# Redesigning an antibody Fv against an aminoglycoside phosphotransferase family protein

The target is an aminoglycoside phosphotransferase family protein from Actinomycetes, possibly just one domain of it: FRPLHEMCDLWAAEFEEKYAAAPEVLDPGVARAGIALFRSLPRTADSTVLLGTDVHGANILAAEREPWLVIDPKPYLGDPAYDVLQHMLNCEDRLYADPAGLADRMAGLTGLDPERVRLWLFARCVQEAPEWPVTRAVARRLAP

The starting Fv, with its heavy chain (HC) and light chain (LC) each numbered sequentially: VH: EVQLVESGGGLVQPGGSLRLSCAASGLTVSNNSMRWVRQAPGKGLEWVSLIKTDGTTLYADSVKGRFIISRHNSKNILYLQMNSLRAEDTAVYFCARRNSTGSLDVWGQGTAVTVSA VL: DIQLTQSPSFLSASVGDRVTITCRASQGVYAVLAWYQQKPGRAPKLLIYAAVILKSGVPSRFSGSGSGTVFTLTISSLQPEDFATYYCQQYDTDRVTFGQGTKLEIK

Every structure and effect described here comes from a computed prediction of the interface, and none has been measured.

## HC arginine 98 to asparagine

Would you expect changing HC arginine 98 to asparagine to loosen the binder's hold on the target? Yes, the predicted hold loosens.

HC Arg98, in CDR-H3, reaches a target loop, forming a salt bridge with Asp46 and a hydrogen bond to the backbone of Thr44. Asparagine, shorter and uncharged, finds no lasting partner, and LC Val32 also loses touch with target Arg43. The loop seems to need arginine's reach and charge, so the starting design remains the current lead.

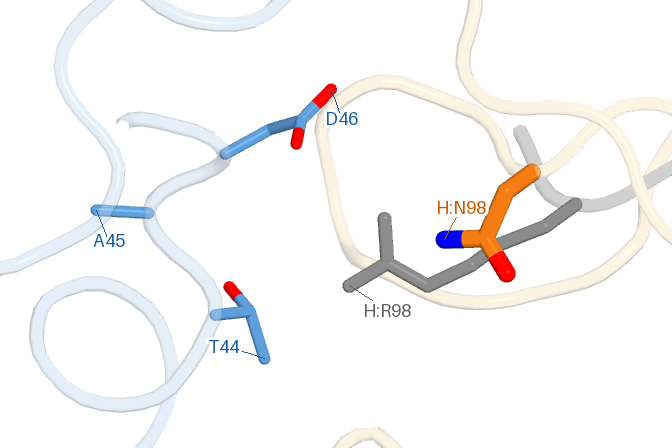
HC arginine 98 to asparagine beside target Thr44, Ala45 and Asp46, with the old side chain in gray, the new one in orange and target residues in blue. Here and below, any dashes link polar atoms that lie close in one sampled model; the text goes by what most predictions agree on, which may be fewer bonds.

## LC tyrosine 30 to glutamate

Suppose LC tyrosine 30 became glutamate. What would happen to binding? Probably very little, according to the prediction.

LC Tyr30, in CDR-L1, rests against target Arg43. Glutamate might seem a natural partner for arginine, but it only lies against it as tyrosine does, without forming a salt bridge. The aromatic ring appears dispensable, and the current lead stays as it is.

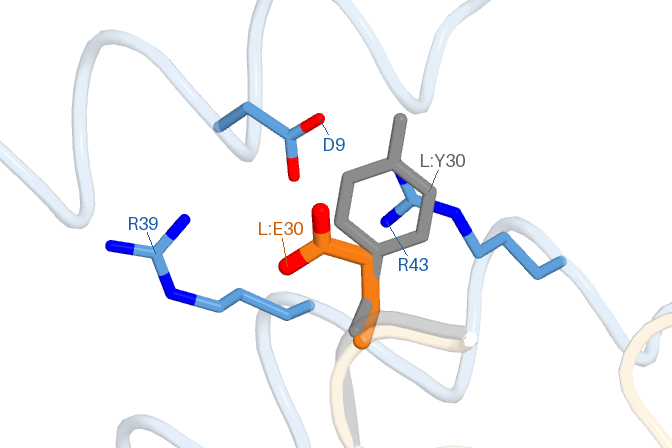
LC tyrosine 30 to glutamate, with target Asp9, Arg39 and Arg43.

## LC tyrosine 91 to glutamate

What does changing LC tyrosine 91 to glutamate do to binding? Nothing notable: predicted binding holds steady.

In CDR-L3, LC Tyr91 sits against target Thr44, which glutamate only grazes. The salt bridge from LC Asp92 to target Arg43 also goes. Meanwhile, HC Lys52 meets target Asp46 and hydrogen bonds to its backbone, and HC Ser100 gains a backbone hydrogen bond to target Thr44. Gains and losses may cancel, and the substitution is not kept.

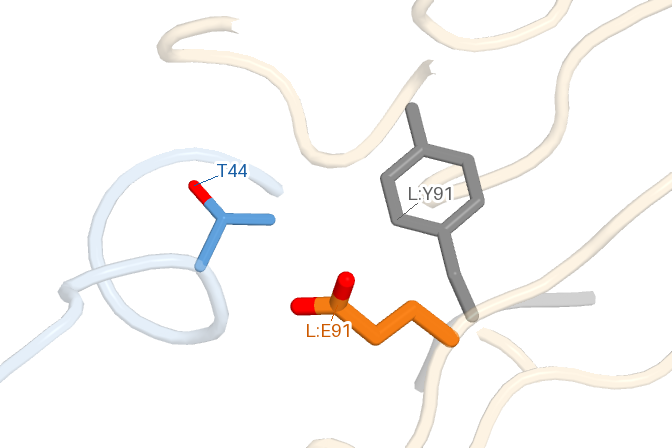
LC tyrosine 91 to glutamate, with target Thr44.

## LC tyrosine 49 to glycine and isoleucine 53 to leucine

Does pairing LC tyrosine 49 to glycine with LC isoleucine 53 to leucine improve binding? No, the prediction is a regression.

LC Tyr49, a framework residue, brushes target Leu37 and Leu119, and glycine gives up that contact. In CDR-L2, LC Ile53 covers target Ala33, Leu37 and Pro144, while leucine keeps Ala33 and Leu37 but misses Pro144. Thinner hydrophobic cover could explain the loss, though neither substitution can be blamed individually. Both are dropped.

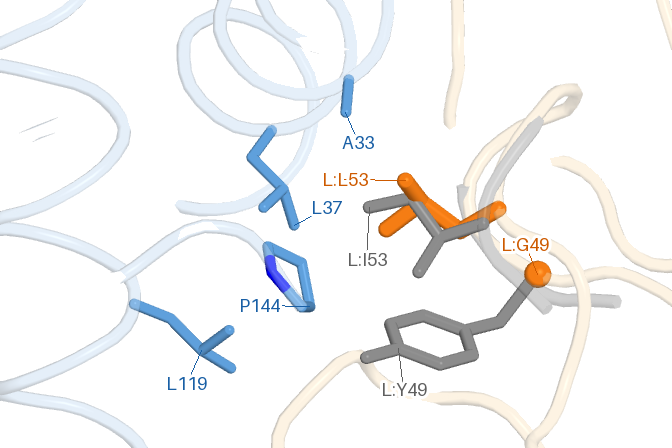
LC tyrosine 49 to glycine and isoleucine 53 to leucine, with target Ala33, Leu37, Leu119 and Pro144.

## LC alanine 50 to arginine

How would you sum up the effect of LC alanine 50 to arginine? Greatly reduced predicted binding.

LC Ala50, in CDR-L2, lightly touches Ala36, Leu37 and Ser40 on a target helix. With arginine, the complex cannot be placed reliably, so there are no new contacts to interpret. A long, charged side chain plausibly has no room against this partly hydrophobic surface. Alanine stays.

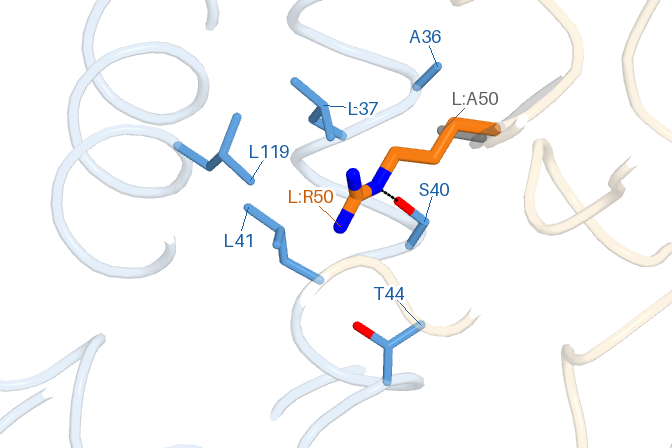
LC alanine 50 to arginine, with target Ala36, Leu37, Ser40, Leu41, Thr44 and Leu119.

## LC alanine 50 to methionine

Would you expect LC alanine 50 to methionine to loosen the hold? Yes, the modelled hold is far looser.

Methionine is neutral and flexible, and might seem suited to the patch around target Leu37 that alanine skims. Yet the binding arrangement again becomes uncertain. Since both long side chains fare so poorly, size is a likelier problem than charge alone. The current lead is unchanged.

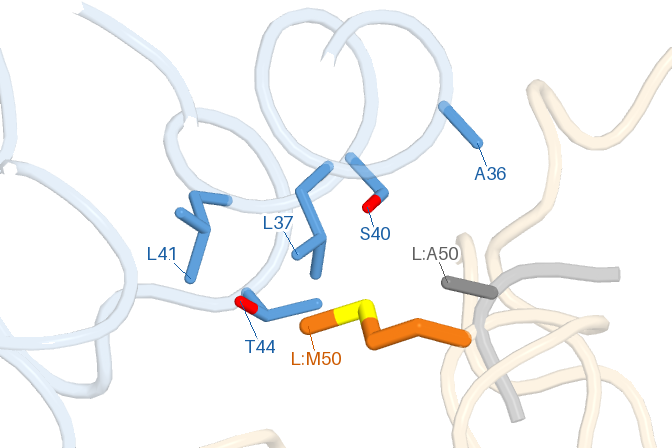
LC alanine 50 to methionine, with target Ala36, Leu37, Ser40, Leu41 and Thr44.

## LC alanine 31 to valine

Suppose LC alanine 31 became valine. How would binding respond? It is predicted to improve.

This CDR-L1 position lies against target Ala36 both before and after. Valine offers more nonpolar surface to that small residue, and LC Ala50 now settles against the same target alanine. A snugger fit along the helix is the likely benefit. The LC Val31 design becomes the current lead.

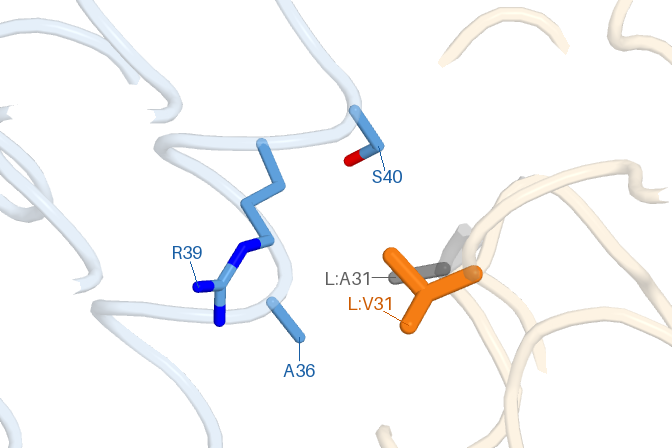
LC alanine 31 to valine, with target Ala36, Arg39 and Ser40.

## LC isoleucine 53 to phenylalanine

What does changing LC isoleucine 53 to phenylalanine do to binding? It sharply weakens predicted binding.

In the current lead, LC Ile53 fits against target Ala33 and Leu37. Phenylalanine is also hydrophobic, but the variant yields no trustworthy model of the complex. Its broad, rigid ring may be too much for a space that isoleucine already fills. Isoleucine is retained.

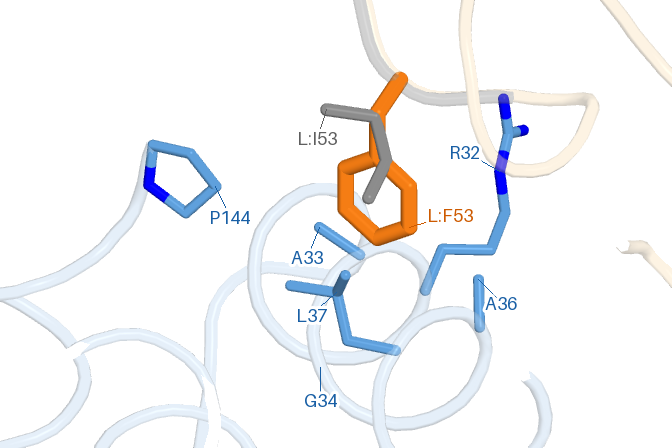
LC isoleucine 53 to phenylalanine, laid onto the earlier design's pose, with target Arg32, Ala33, Gly34, Ala36, Leu37 and Pro144.

## LC alanine 50 to valine

Is the LC alanine 50 to valine variant an improvement? No, it is a step back in predicted binding.

Where alanine rests against target Ala36, valine also presses on Leu37 and Ser40, so the contacts alone would suggest a gain. Taken with arginine and methionine, the result points to a tight space, where even modest bulk may keep the surrounding residues from seating well. The current lead keeps LC Ala50.

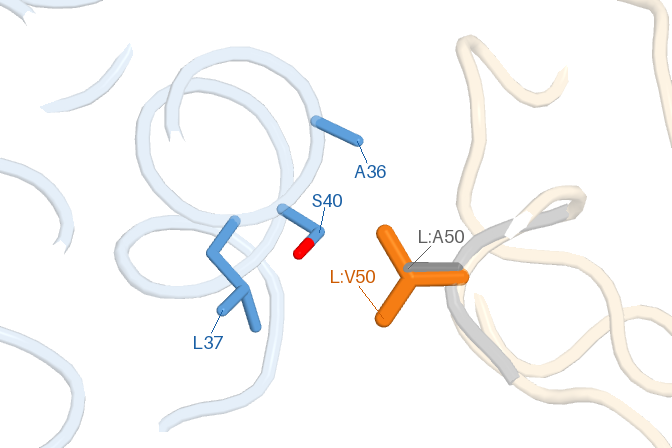
LC alanine 50 to valine, with target Ala36, Leu37 and Ser40.

## HC serine 33 to lysine

What is the overall consequence of HC serine 33 to lysine? Reduced binding, in the prediction.

HC Ser33, in CDR-H1, only skims target Asp46. Lysine forms a salt bridge with it, and HC Ser100 gains a hydrogen bond to target Glu115. These contacts do not explain the decline. One possibility is that a second positive charge is costly beside an aspartate already paired with HC Arg98. Serine stays.

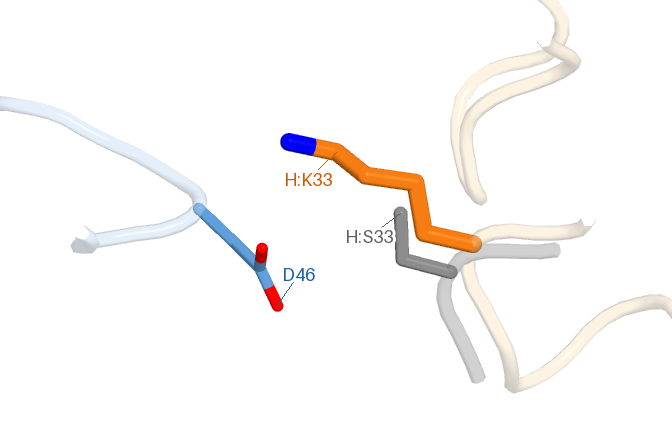
HC serine 33 to lysine, with target Asp46.

## HC serine 100 to glutamine

Would you expect HC serine 100 to glutamine to loosen the hold? No, it tightens the predicted hold.

HC Ser100, in CDR-H3, hydrogen bonds to target Asp113, lies against Glu115 and Arg116, and makes a backbone hydrogen bond to Arg116. Glutamine preserves all of this and also lays its longer side chain against Asp113. Next door, HC Thr101 comes to rest on target Leu119. A neutral polar residue suits this patch of mixed charges, and the closer fit may account for the gain. HC Gln100 joins LC Val31 in the current lead.

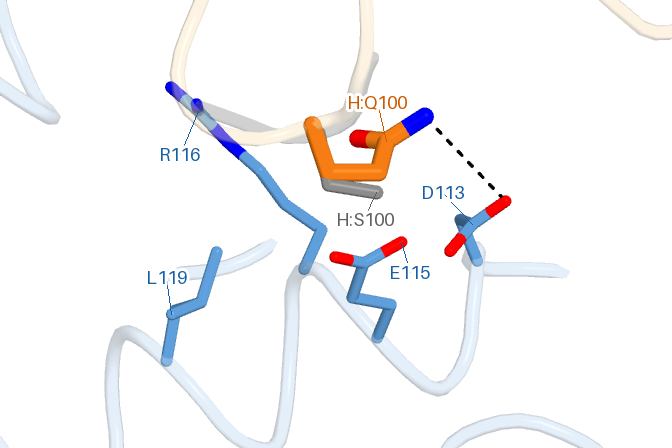
HC serine 100 to glutamine, with target Asp113, Glu115, Arg116 and Leu119.

## HC threonine 101 to alanine and LC tyrosine 30 to histidine

Suppose HC threonine 101 became alanine and LC tyrosine 30 became histidine. What would happen to binding? The prediction says it would improve.

In CDR-H3, alanine trades threonine's contact with target Leu119 for light touches on Leu119 and Thr44. LC His30 keeps a ring against target Arg43 and adds a hydrogen bond to it, which neither tyrosine nor glutamate makes. That bond is an appealing explanation, but the substitutions arrive together and the credit cannot be divided. Both enter the current lead.

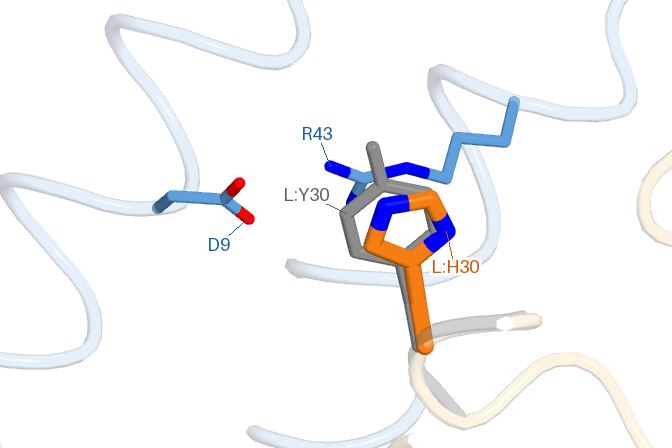
LC tyrosine 30 to histidine, with target Asp9 and Arg43.

## HC glutamine 100 to serine

What does returning HC glutamine 100 to serine do to binding? Very little: computed binding stays about level.

Serine loses glutamine's packing against target Asp113 but keeps the hydrogen bonds to Asp113 and Arg116, and adds one to Glu115. Elsewhere, LC Ile53 loses contact with target Ala36. Glutamine's earlier advantage thus seems to depend on its surroundings, perhaps because the neighboring HC Thr101 is now alanine. The current lead keeps glutamine.

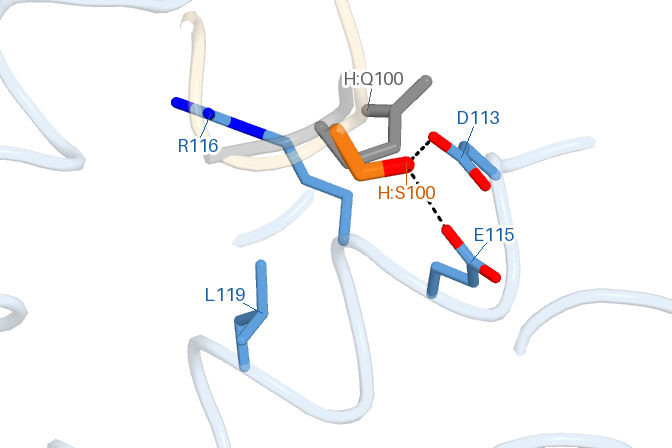
HC glutamine 100 to serine, with target Asp113, Glu115, Arg116 and Leu119.

## HC arginine 98 to asparagine, in the current lead

Does HC arginine 98 to asparagine improve binding in this background? No, it is again a predicted regression.

The salt bridge to target Asp46 and the hydrogen bond to the Thr44 backbone both vanish, and asparagine makes no stable contact. This time HC Ser33 forms a hydrogen bond to Asp46, but that neutral interaction apparently cannot replace the arginine, which stays.

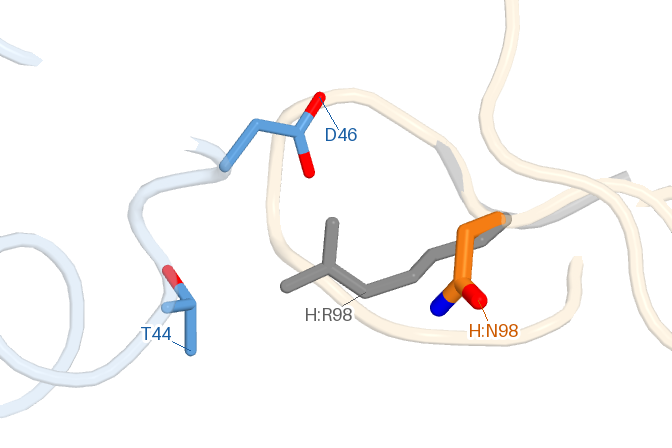
HC arginine 98 to asparagine, with target Thr44 and Asp46.

## HC arginine 98 to serine

How would you sum up HC arginine 98 to serine? Weaker predicted binding.

Serine, smaller still, also loses the links to target Thr44 and Asp46, and HC Ser33 again picks up Asp46. The matching results suggest that the cost lies in losing arginine, more than in any quirk of its replacement. HC Arg98 is retained.

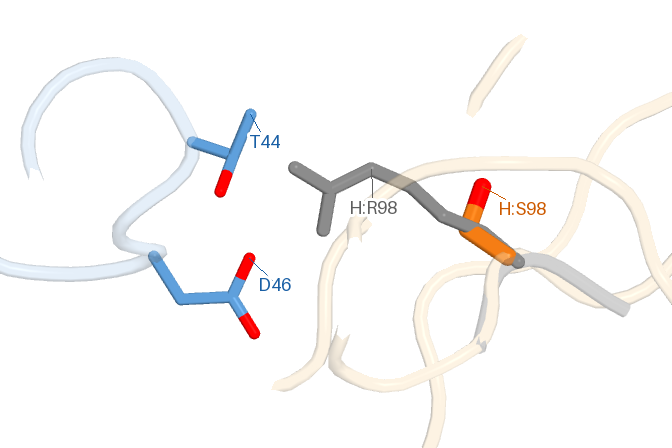
HC arginine 98 to serine, with target Thr44 and Asp46.

## HC threonine 53 to lysine

Would you expect HC threonine 53 to lysine to loosen the hold? No, the predicted hold is essentially unchanged.

HC Thr53, in CDR-H2, sits at the fringe of target Asp46. Lysine forms no salt bridge, or any other persistent contact with the target. The position appears to contribute little with either residue, and the substitution is not adopted.

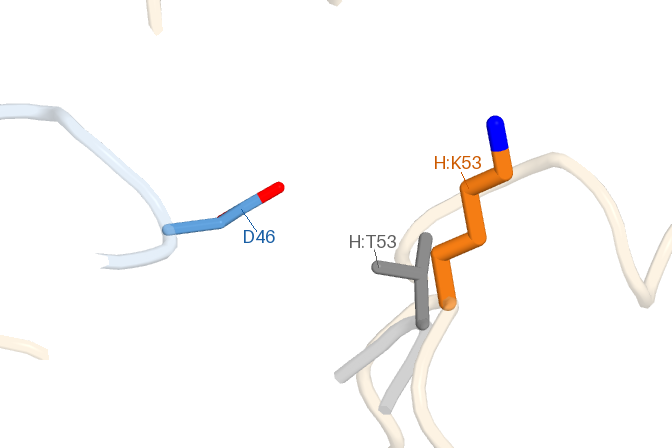
HC threonine 53 to lysine, with target Asp46.

## The resulting design

The best design overall carries HC Gln100, HC Ala101, LC His30 and LC Val31. Its interface is modelled with confidence, and its predicted binding is far better than that of the starting Fv.

Its sequence is: VH: EVQLVESGGGLVQPGGSLRLSCAASGLTVSNNSMRWVRQAPGKGLEWVSLIKTDGTTLYADSVKGRFIISRHNSKNILYLQMNSLRAEDTAVYFCARRNQAGSLDVWGQGTAVTVSA VL: DIQLTQSPSFLSASVGDRVTITCRASQGVHVVLAWYQQKPGRAPKLLIYAAVILKSGVPSRFSGSGSGTVFTLTISSLQPEDFATYYCQQYDTDRVTFGQGTKLEIK

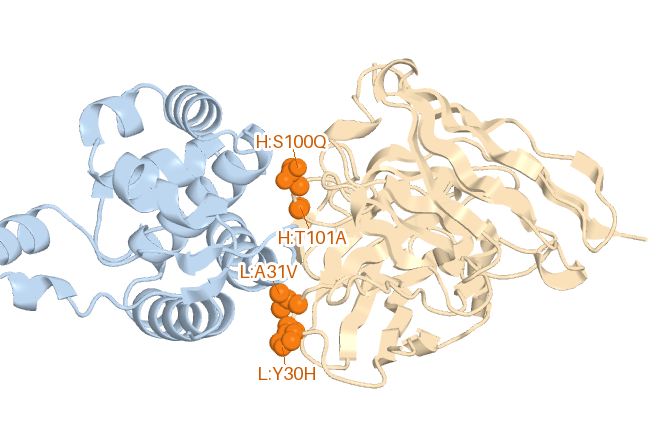
The whole final complex, with the target in pale blue, the binder in pale orange and side chains that differ from the start as orange spheres.

## What this target wants from a binder

The predictions favor polar contacts from CDR-H3. HC Arg98 supplies the length and positive charge to engage both target Asp46 and the Thr44 backbone, and short neutral replacements fall behind. HC position 100 suits a neutral hydrogen bonder facing target Asp113, Glu115 and Arg116. Glutamine helps when introduced, though serine does about as well in the final background.

Along the target helix from Arg32 to Arg43, the predictions favor compact hydrophobic side chains: LC Val31 and Ala50 against Ala36, LC Val32 against Ser40 and Arg43, LC Val52 against Arg32, and LC Ile53 across Ala33, Ala36 and Leu37. LC His30 offers target Arg43 a ring and a hydrogen bond, although its benefit is seen only together with HC Ala101. LC Tyr91 covers target Thr44 but tolerates glutamate.

The models argue against anything larger than alanine at LC position 50, phenylalanine at LC position 53, and combining LC Gly49 with Leu53. They also give no reward for extra lysines near target Asp46 or glutamate near target Arg43. Here, fitting the available space appears to matter more than adding contacts or opposite charges.